Substitutions in a nanobody against an EndoIII-related endonuclease

The target is an EndoIII-related endonuclease from Bacillota: MVLSNAFSKDAIAVDTHVFRVSNRIGLADSKDVLTTEKQLMEIIPKNLWSISHHLLIYHGRNLCTARKPKCDKCPVKEFCLYFKGRKI

The starting nanobody, numbered sequentially rather than by an antibody scheme: EVQLVESGGGTVQPGGSLRLSCEVSGTGFLIIAMGWDRQAPGKQRELVATITMNGTIYYADSVKGRFAISRDKDKNTVYLEMNNLKPEDTAVYYCDVAFFDYLRFGISDSWGQGTQVTVSS

All structures and binding changes here are computational predictions, not experimental observations.

Q: Does the binder mutant Ala33Asp/Tyr58Lys damage the interface?

A: Yes, binding likely suffers greatly, and the starting design stays. Binder Ala33 rested against target Phe79, and binder Tyr58 against target Arg86. The mutant cannot be placed reliably. Putting charges beside an aromatic ring and an arginine could be costly on both counts.

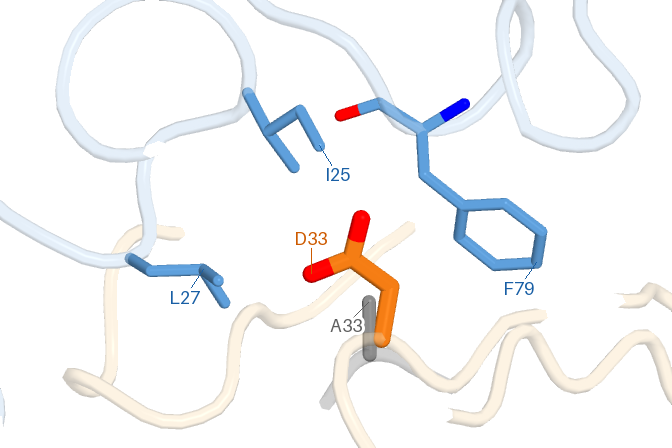
Ala33Asp overlaid on the earlier pose near target Ile25, Leu27 and Phe79, with old side chains gray, new ones orange and target residues blue. Throughout, dashed lines are the polar contacts of just the one model drawn; the text counts only contacts that most of the models share.

Q: How does Asn54Gln/Asp96Tyr change affinity?

A: It probably lowers it sharply. Binder Asn54 hydrogen-bonded to the backbone of target Gly26 and Leu27, while binder Asp96 lay against target Phe79, near Glu78. No dependable pose emerges, so it is unclear which larger side chain is responsible.

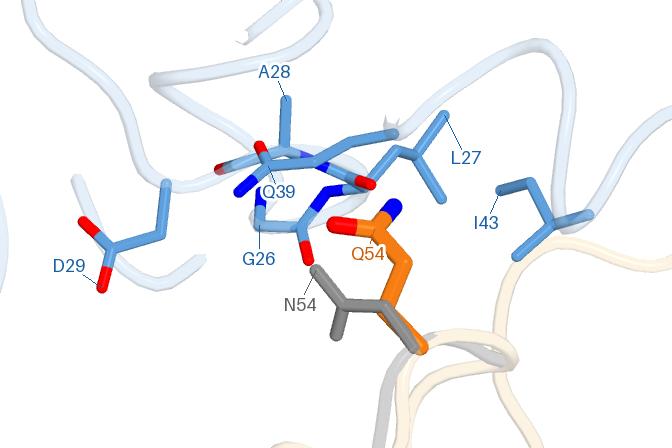
Asn54Gln overlaid on the earlier pose near target Gly26, Leu27 and Ala28.

Q: Does Ala33Leu/Met53Leu/Phe100Val/Asp109Ile hold the target as well as before?

A: No, it is predicted to hold far less well. The original residues met target Phe79, Ile43, a leucine-rich patch and Pro75, respectively. Valine may be a poor replacement for binder Phe100, which spanned target Leu27, Ser52, Leu55 and Leu56, but the pose is too uncertain to tell.

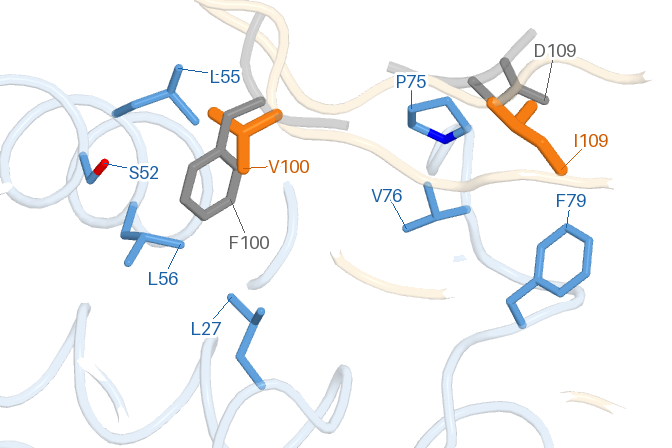
Phe100Val and Asp109Ile with target Leu55, Leu56 and Pro75.

Q: Will the target be bound less tightly after Ile32Met/Tyr102Met?

A: Yes, much less tightly, by prediction. Binder Ile32 touched target Leu27. Binder Tyr102 covered target Leu48, Ile51 and Leu55 and hydrogen-bonded to Ser52. No convincing pose remains, perhaps because flexible methionine replaces a broad, rigid ring poorly.

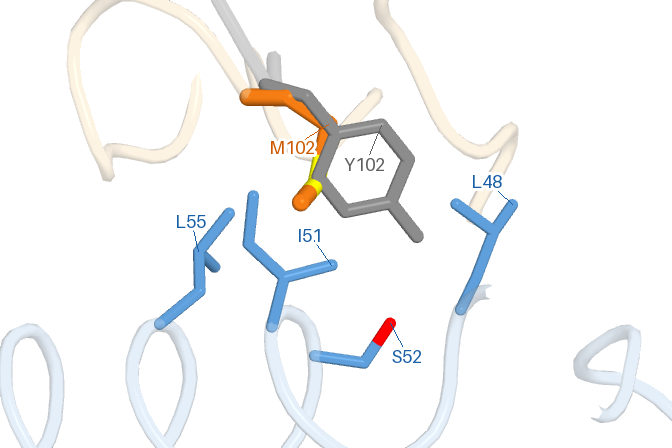
Tyr102Met overlaid on the earlier pose near target Leu48, Ile51, Ser52 and Leu55.

Q: Is binding preserved, improved or reduced following Thr52Tyr/Ile107Leu?

A: Improved, the model predicts, and this becomes the best design so far. Binder Thr52 hydrogen-bonded to the backbone of target Gly26. Tyrosine instead reaches target Phe79 and Leu81, covering both and bonding to the Phe79 backbone. Binder Leu107 keeps isoleucine's partners, target Leu55, His59 and Val76. Binder Asp37 and Asp96 also no longer sit close to target Glu78, which may ease repulsion. The tyrosine is the likelier contributor, though it is not tested alone.

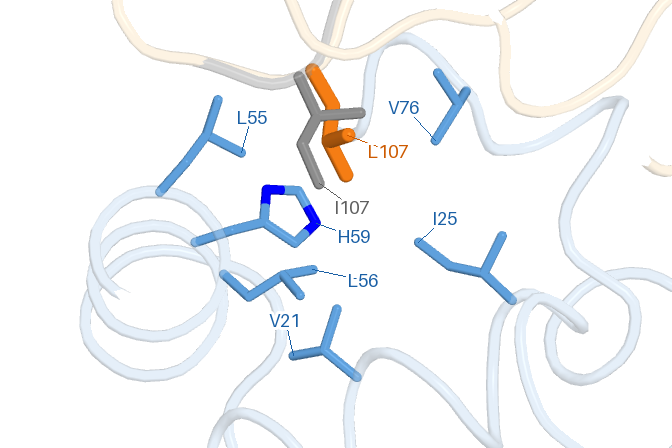
Ile107Leu with target Leu55, His59 and Val76.

Q: How does Phe100Tyr/Leu107Phe compare with the best design so far?

A: It probably underperforms by a wide margin. Binder Phe100 reached target Leu27, Ile44, Ser52, Leu55 and Leu56, whereas tyrosine keeps only Leu55. Binder Phe107 trades target Leu55 for Ile25. Two enlarged side chains may crowd this shared patch.

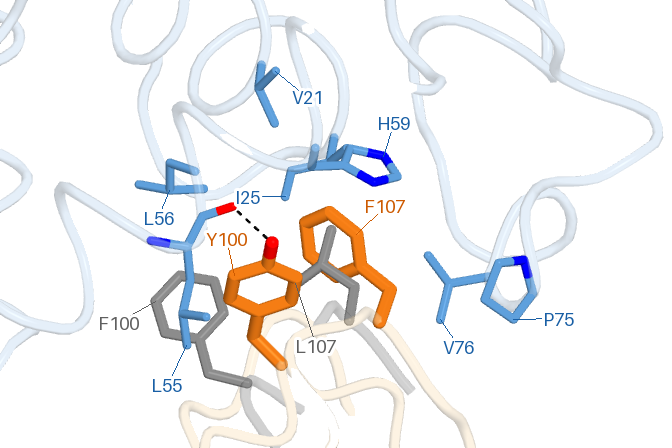
Leu107Phe and Phe100Tyr with target Ile25, Leu55 and His59.

Q: Does Phe100Met/Gly106Ala damage the interface?

A: No, binding likely holds, though the mutant is not adopted. Binder Met100 gives up target Leu27 and Ile44 but retains Ser52, Leu55 and Leu56, suggesting that a flexible nonpolar chain can serve here. Binder position 106 only grazes target Leu55 either way.

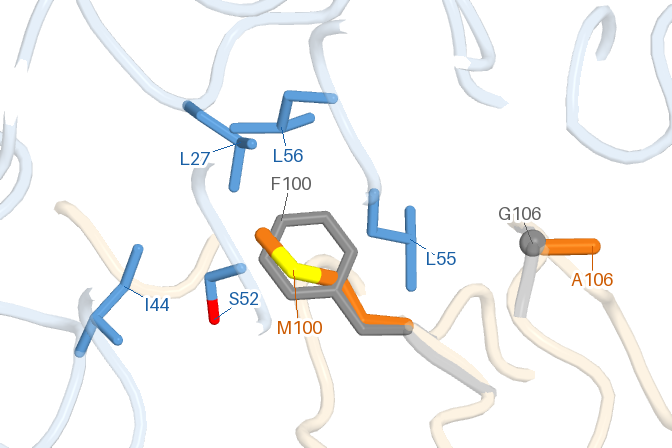
Phe100Met and Gly106Ala with target Ser52, Leu55 and Leu56.

Q: How does Met53Ile/Gly106Ser change affinity?

A: It probably leaves it about unchanged, and neither substitution is kept. Binder Ile53 meets target Ile43 as methionine did, one nonpolar chain replacing another. Binder Ser106 remains marginal to target Leu55.

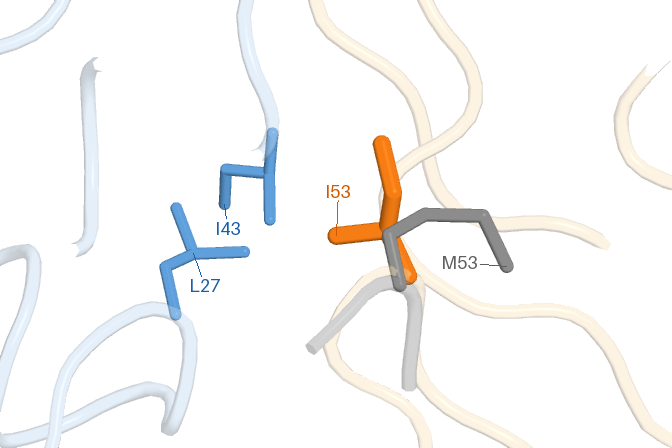
Met53Ile with target Leu27 and Ile43.

Q: Does Phe100Tyr/Asp109Asn hold the target as well as before?

A: No, its predicted hold is far weaker. Binder Tyr100 leaves target Leu27, Ile44 and Ser52 for Ile25 and His59, keeping Leu55 and Leu56. Binder Asn109, like aspartate, only skims target Pro75 and Phe79. Both Tyr100 mutants fare badly, hinting that the hydroxyl fits this largely nonpolar patch poorly.

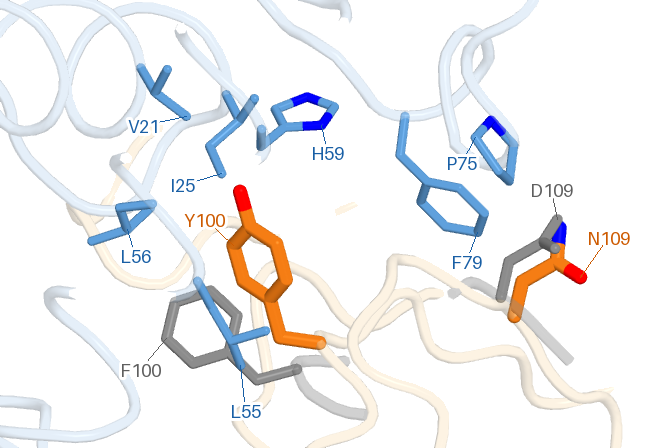
Phe100Tyr and Asp109Asn with target Leu55, His59 and Pro75.

Q: Will the target be bound less tightly after Tyr52Phe/Tyr58Arg/Phe100Gly/Asp109Asn?

A: Yes, less tightly in the model. Binder Phe52 still covers target Phe79 and Leu81 but lacks the hydroxyl for the backbone bond. Binder Arg58 abandons tyrosine's hydrogen bond with target Arg86 and lies against Leu81. Binder Gly100 forfeits nearly all of phenylalanine's contacts, while Asn109 stays peripheral. Any of these losses could contribute.

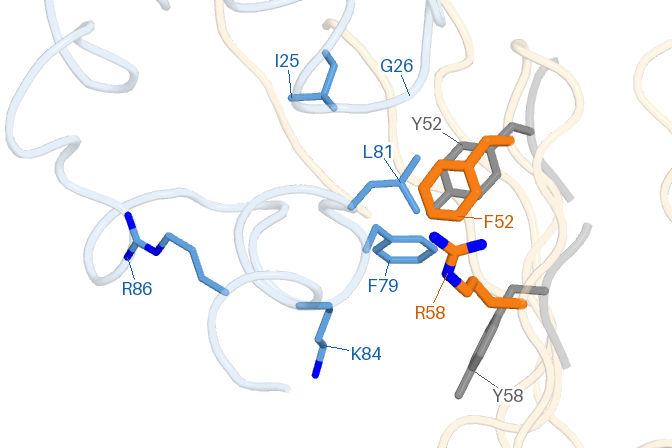
Tyr52Phe and Tyr58Arg with target Phe79, Leu81 and Arg86.

Q: Is binding preserved, improved or reduced following Gly106Ala/Leu107Glu?

A: Greatly reduced, by prediction. Binder Glu107 gains a hydrogen bond to target His59 but loses Leu55, and binder Ala106 makes no lasting contact. Since Ala106 was tolerated earlier, the likely cost is a carboxylate placed beside target Pro75 and Val76.

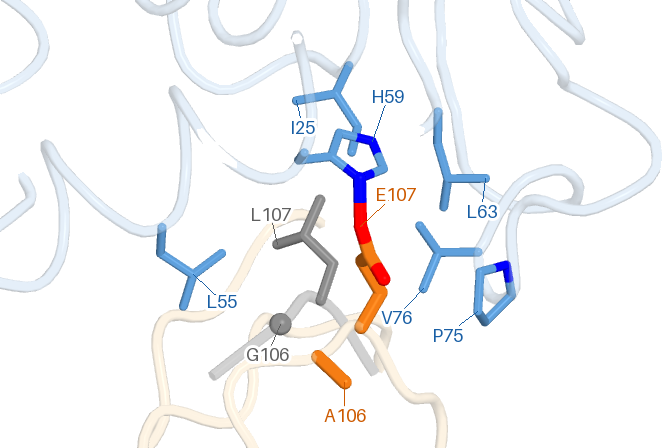
Leu107Glu and Gly106Ala with target Leu55, His59 and Val76.

Q: How does Tyr58Trp/Ser108Met compare with the best design so far?

A: It probably matches it, without replacing it. Binder Trp58 lies against target Lys84 instead of Arg86, so the tyrosine's hydrogen bond seems dispensable. Binder Met108, like serine, merely brushes target Pro75 and Val76.

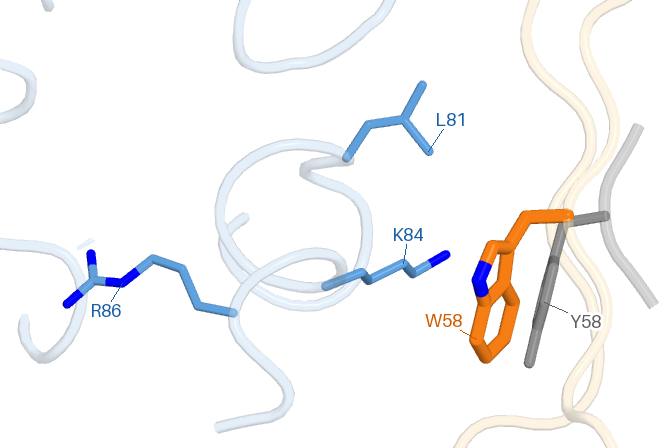
Tyr58Trp with target Leu81, Lys84 and Arg86.

Q: Does Ile32Asn/Tyr52Trp/Asn54Gly/Tyr58Asn damage the interface?

A: Yes, binding likely suffers severely. These substitutions disturb nonpolar contact with target Leu27 and hydrogen bonds to target Phe79, Gly26 and Arg86 all at once. Without a trustworthy pose, their effects cannot be separated.

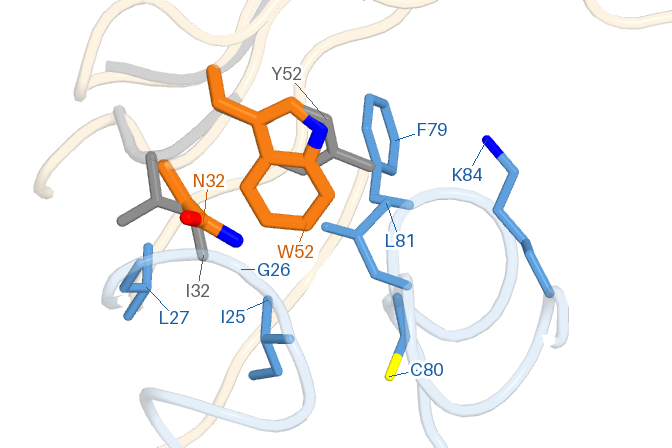
Tyr52Trp and Ile32Asn overlaid on the earlier pose near target Leu27, Phe79 and Leu81.

Q: How does Asn54Trp/Asp96Gln change affinity?

A: It probably lowers it. Binder Trp54 keeps a bond to the target Gly26 backbone and adds contact with Leu27 and Ile43. Binder Gln96 still touches target Phe79. The contacts do not explain the decline.

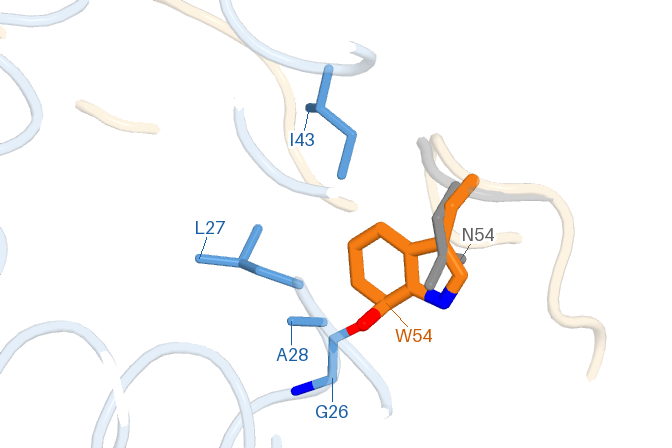
Asn54Trp with target Gly26, Leu27 and Ile43.

Q: Does Met53Gly/Asn54Ser/Phe100Met/Leu107Ala hold the target as well as before?

A: Yes, about as well in the model, but it is not carried forward. Binder Gly53 loses target Ile43, Met100 meets only target Leu55 and His59, and Ala107 keeps only target Val76. Meanwhile binder Gly53 and Ser54 both form backbone-to-backbone hydrogen bonds with target Gly26, which may offset the lost packing.

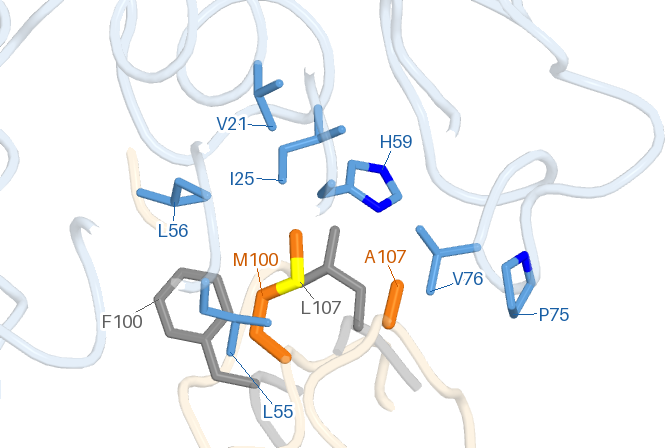
Phe100Met and Leu107Ala with target Leu55, His59 and Val76.

Q: Will the target be bound less tightly after Ile32Met/Met34Ile/Asp96Tyr/Leu107Ile?

A: Yes, looser binding is expected. Binder Met32 adds target Ile25, and binder Tyr96 gains a bond to the target Pro75 backbone. Binder Ile34 stays marginal, and Ile107 keeps leucine's partners. The added contacts leave the drop unexplained.

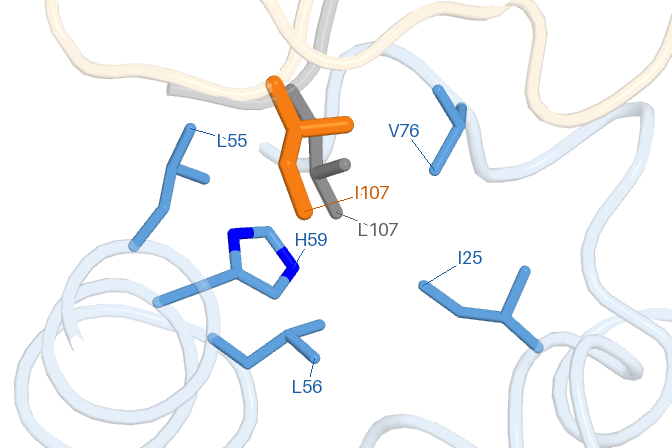
Leu107Ile with target Leu55, His59 and Val76.

Q: Is binding preserved, improved or reduced following Tyr102Ser/Leu107Asn?

A: Sharply reduced, the model suggests, and the pose shifts. Binder Ser102 only grazes target Ile51, where tyrosine also covered Leu48 and Leu55. Binder Asn107 exchanges target Leu55, His59 and Val76 for a bond to the Pro75 backbone. That bond apparently cannot replace two nonpolar anchors.

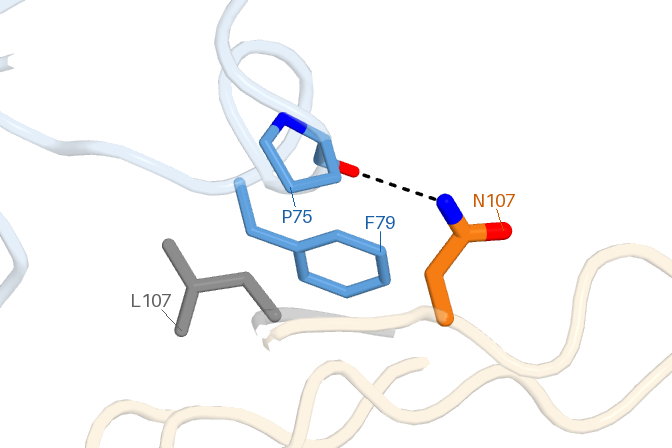
Leu107Asn near target Pro75 and Phe79, with the old binder overlaid on the new pose.

Q: How does Leu30Tyr/Asn54Gly/Gly106Lys/Ser108Ala compare with the best design so far?

A: It probably falls far short. Binder Tyr30 retains target Ile44 and Pro45, but binder Gly54 loses the bond to target Gly26. Binder Lys106 finds no steady partner, and Ala108 scarcely reaches the target. The missing bond may matter, though it is not isolated.

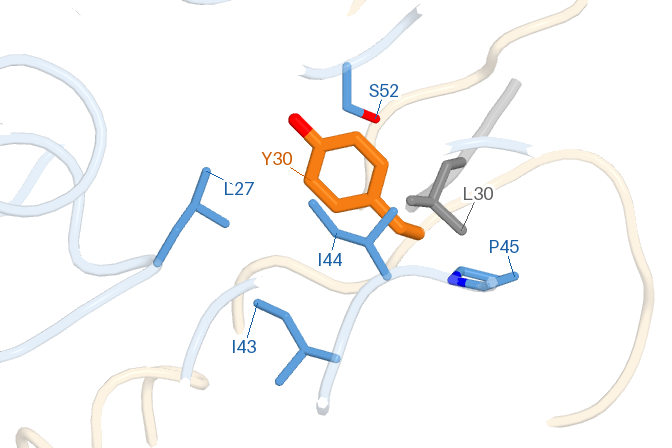
Leu30Tyr with target Ile43, Ile44 and Pro45.

Q: Does Asn54Ser/Phe100Met/Tyr102Phe/Asp109Ser damage the interface?

A: No, it likely benefits binding, and all four substitutions are kept. Binder Ser54 adds a backbone-to-backbone bond with target Gly26 and touches Ala28 and Asp29. Binder Met100 retains target Ser52, Leu55 and Leu56. Binder Phe102 loses the bond to target Ser52 but still covers Leu48, Ile51 and Leu55. Binder Ser109, where aspartate hardly engaged, bonds to the target Pro75 backbone and meets Phe79. Small polar residues reaching exposed backbone plausibly help, but no substitution can be credited alone.

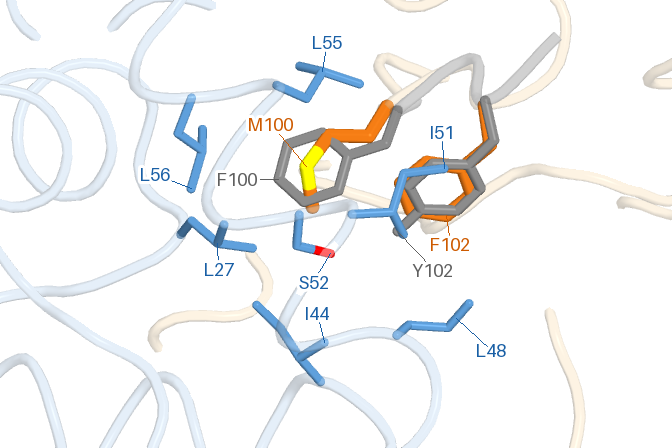
Phe100Met and Tyr102Phe with target Leu48, Ile51, Leu55 and Leu56.

The best design overall carries Thr52Tyr/Asn54Ser/Phe100Met/Tyr102Phe/Ile107Leu/Asp109Ser and is predicted to bind better than the start, with a confidently modelled interface: EVQLVESGGGTVQPGGSLRLSCEVSGTGFLIIAMGWDRQAPGKQRELVATIYMSGTIYYADSVKGRFAISRDKDKNTVYLEMNNLKPEDTAVYYCDVAFMDFLRFGLSSSWGQGTQVTVSS

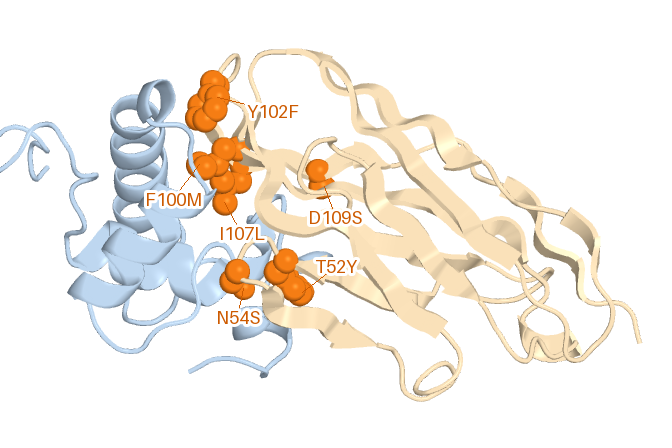
The final complex, target pale blue and binder pale orange, with side chains that differ from the start as orange spheres.

The predictions favor nonpolar coverage of the target helices around Leu55 by the binder's CDR3: methionine or phenylalanine at 100, aromatic rings at 102 and 105, and an aliphatic residue such as leucine at 107. At the target loops, they favor binder Tyr52 against Phe79 and Leu81, with Ser54 and Ser109 bonding to the backbone of Gly26 and Pro75. Binder position 58 accepts tyrosine or tryptophan beside the target's basic residues, and 53 and 106 tolerate modest changes.

Judging from combined substitutions, the predictions disfavor binder tyrosine at 100, loss of the ring at 102, polar or aromatic residues at 107, positive charge at 58, enlarging Ala33, and glycine or larger residues at 54. Extra contacts alone do not ensure better predicted binding.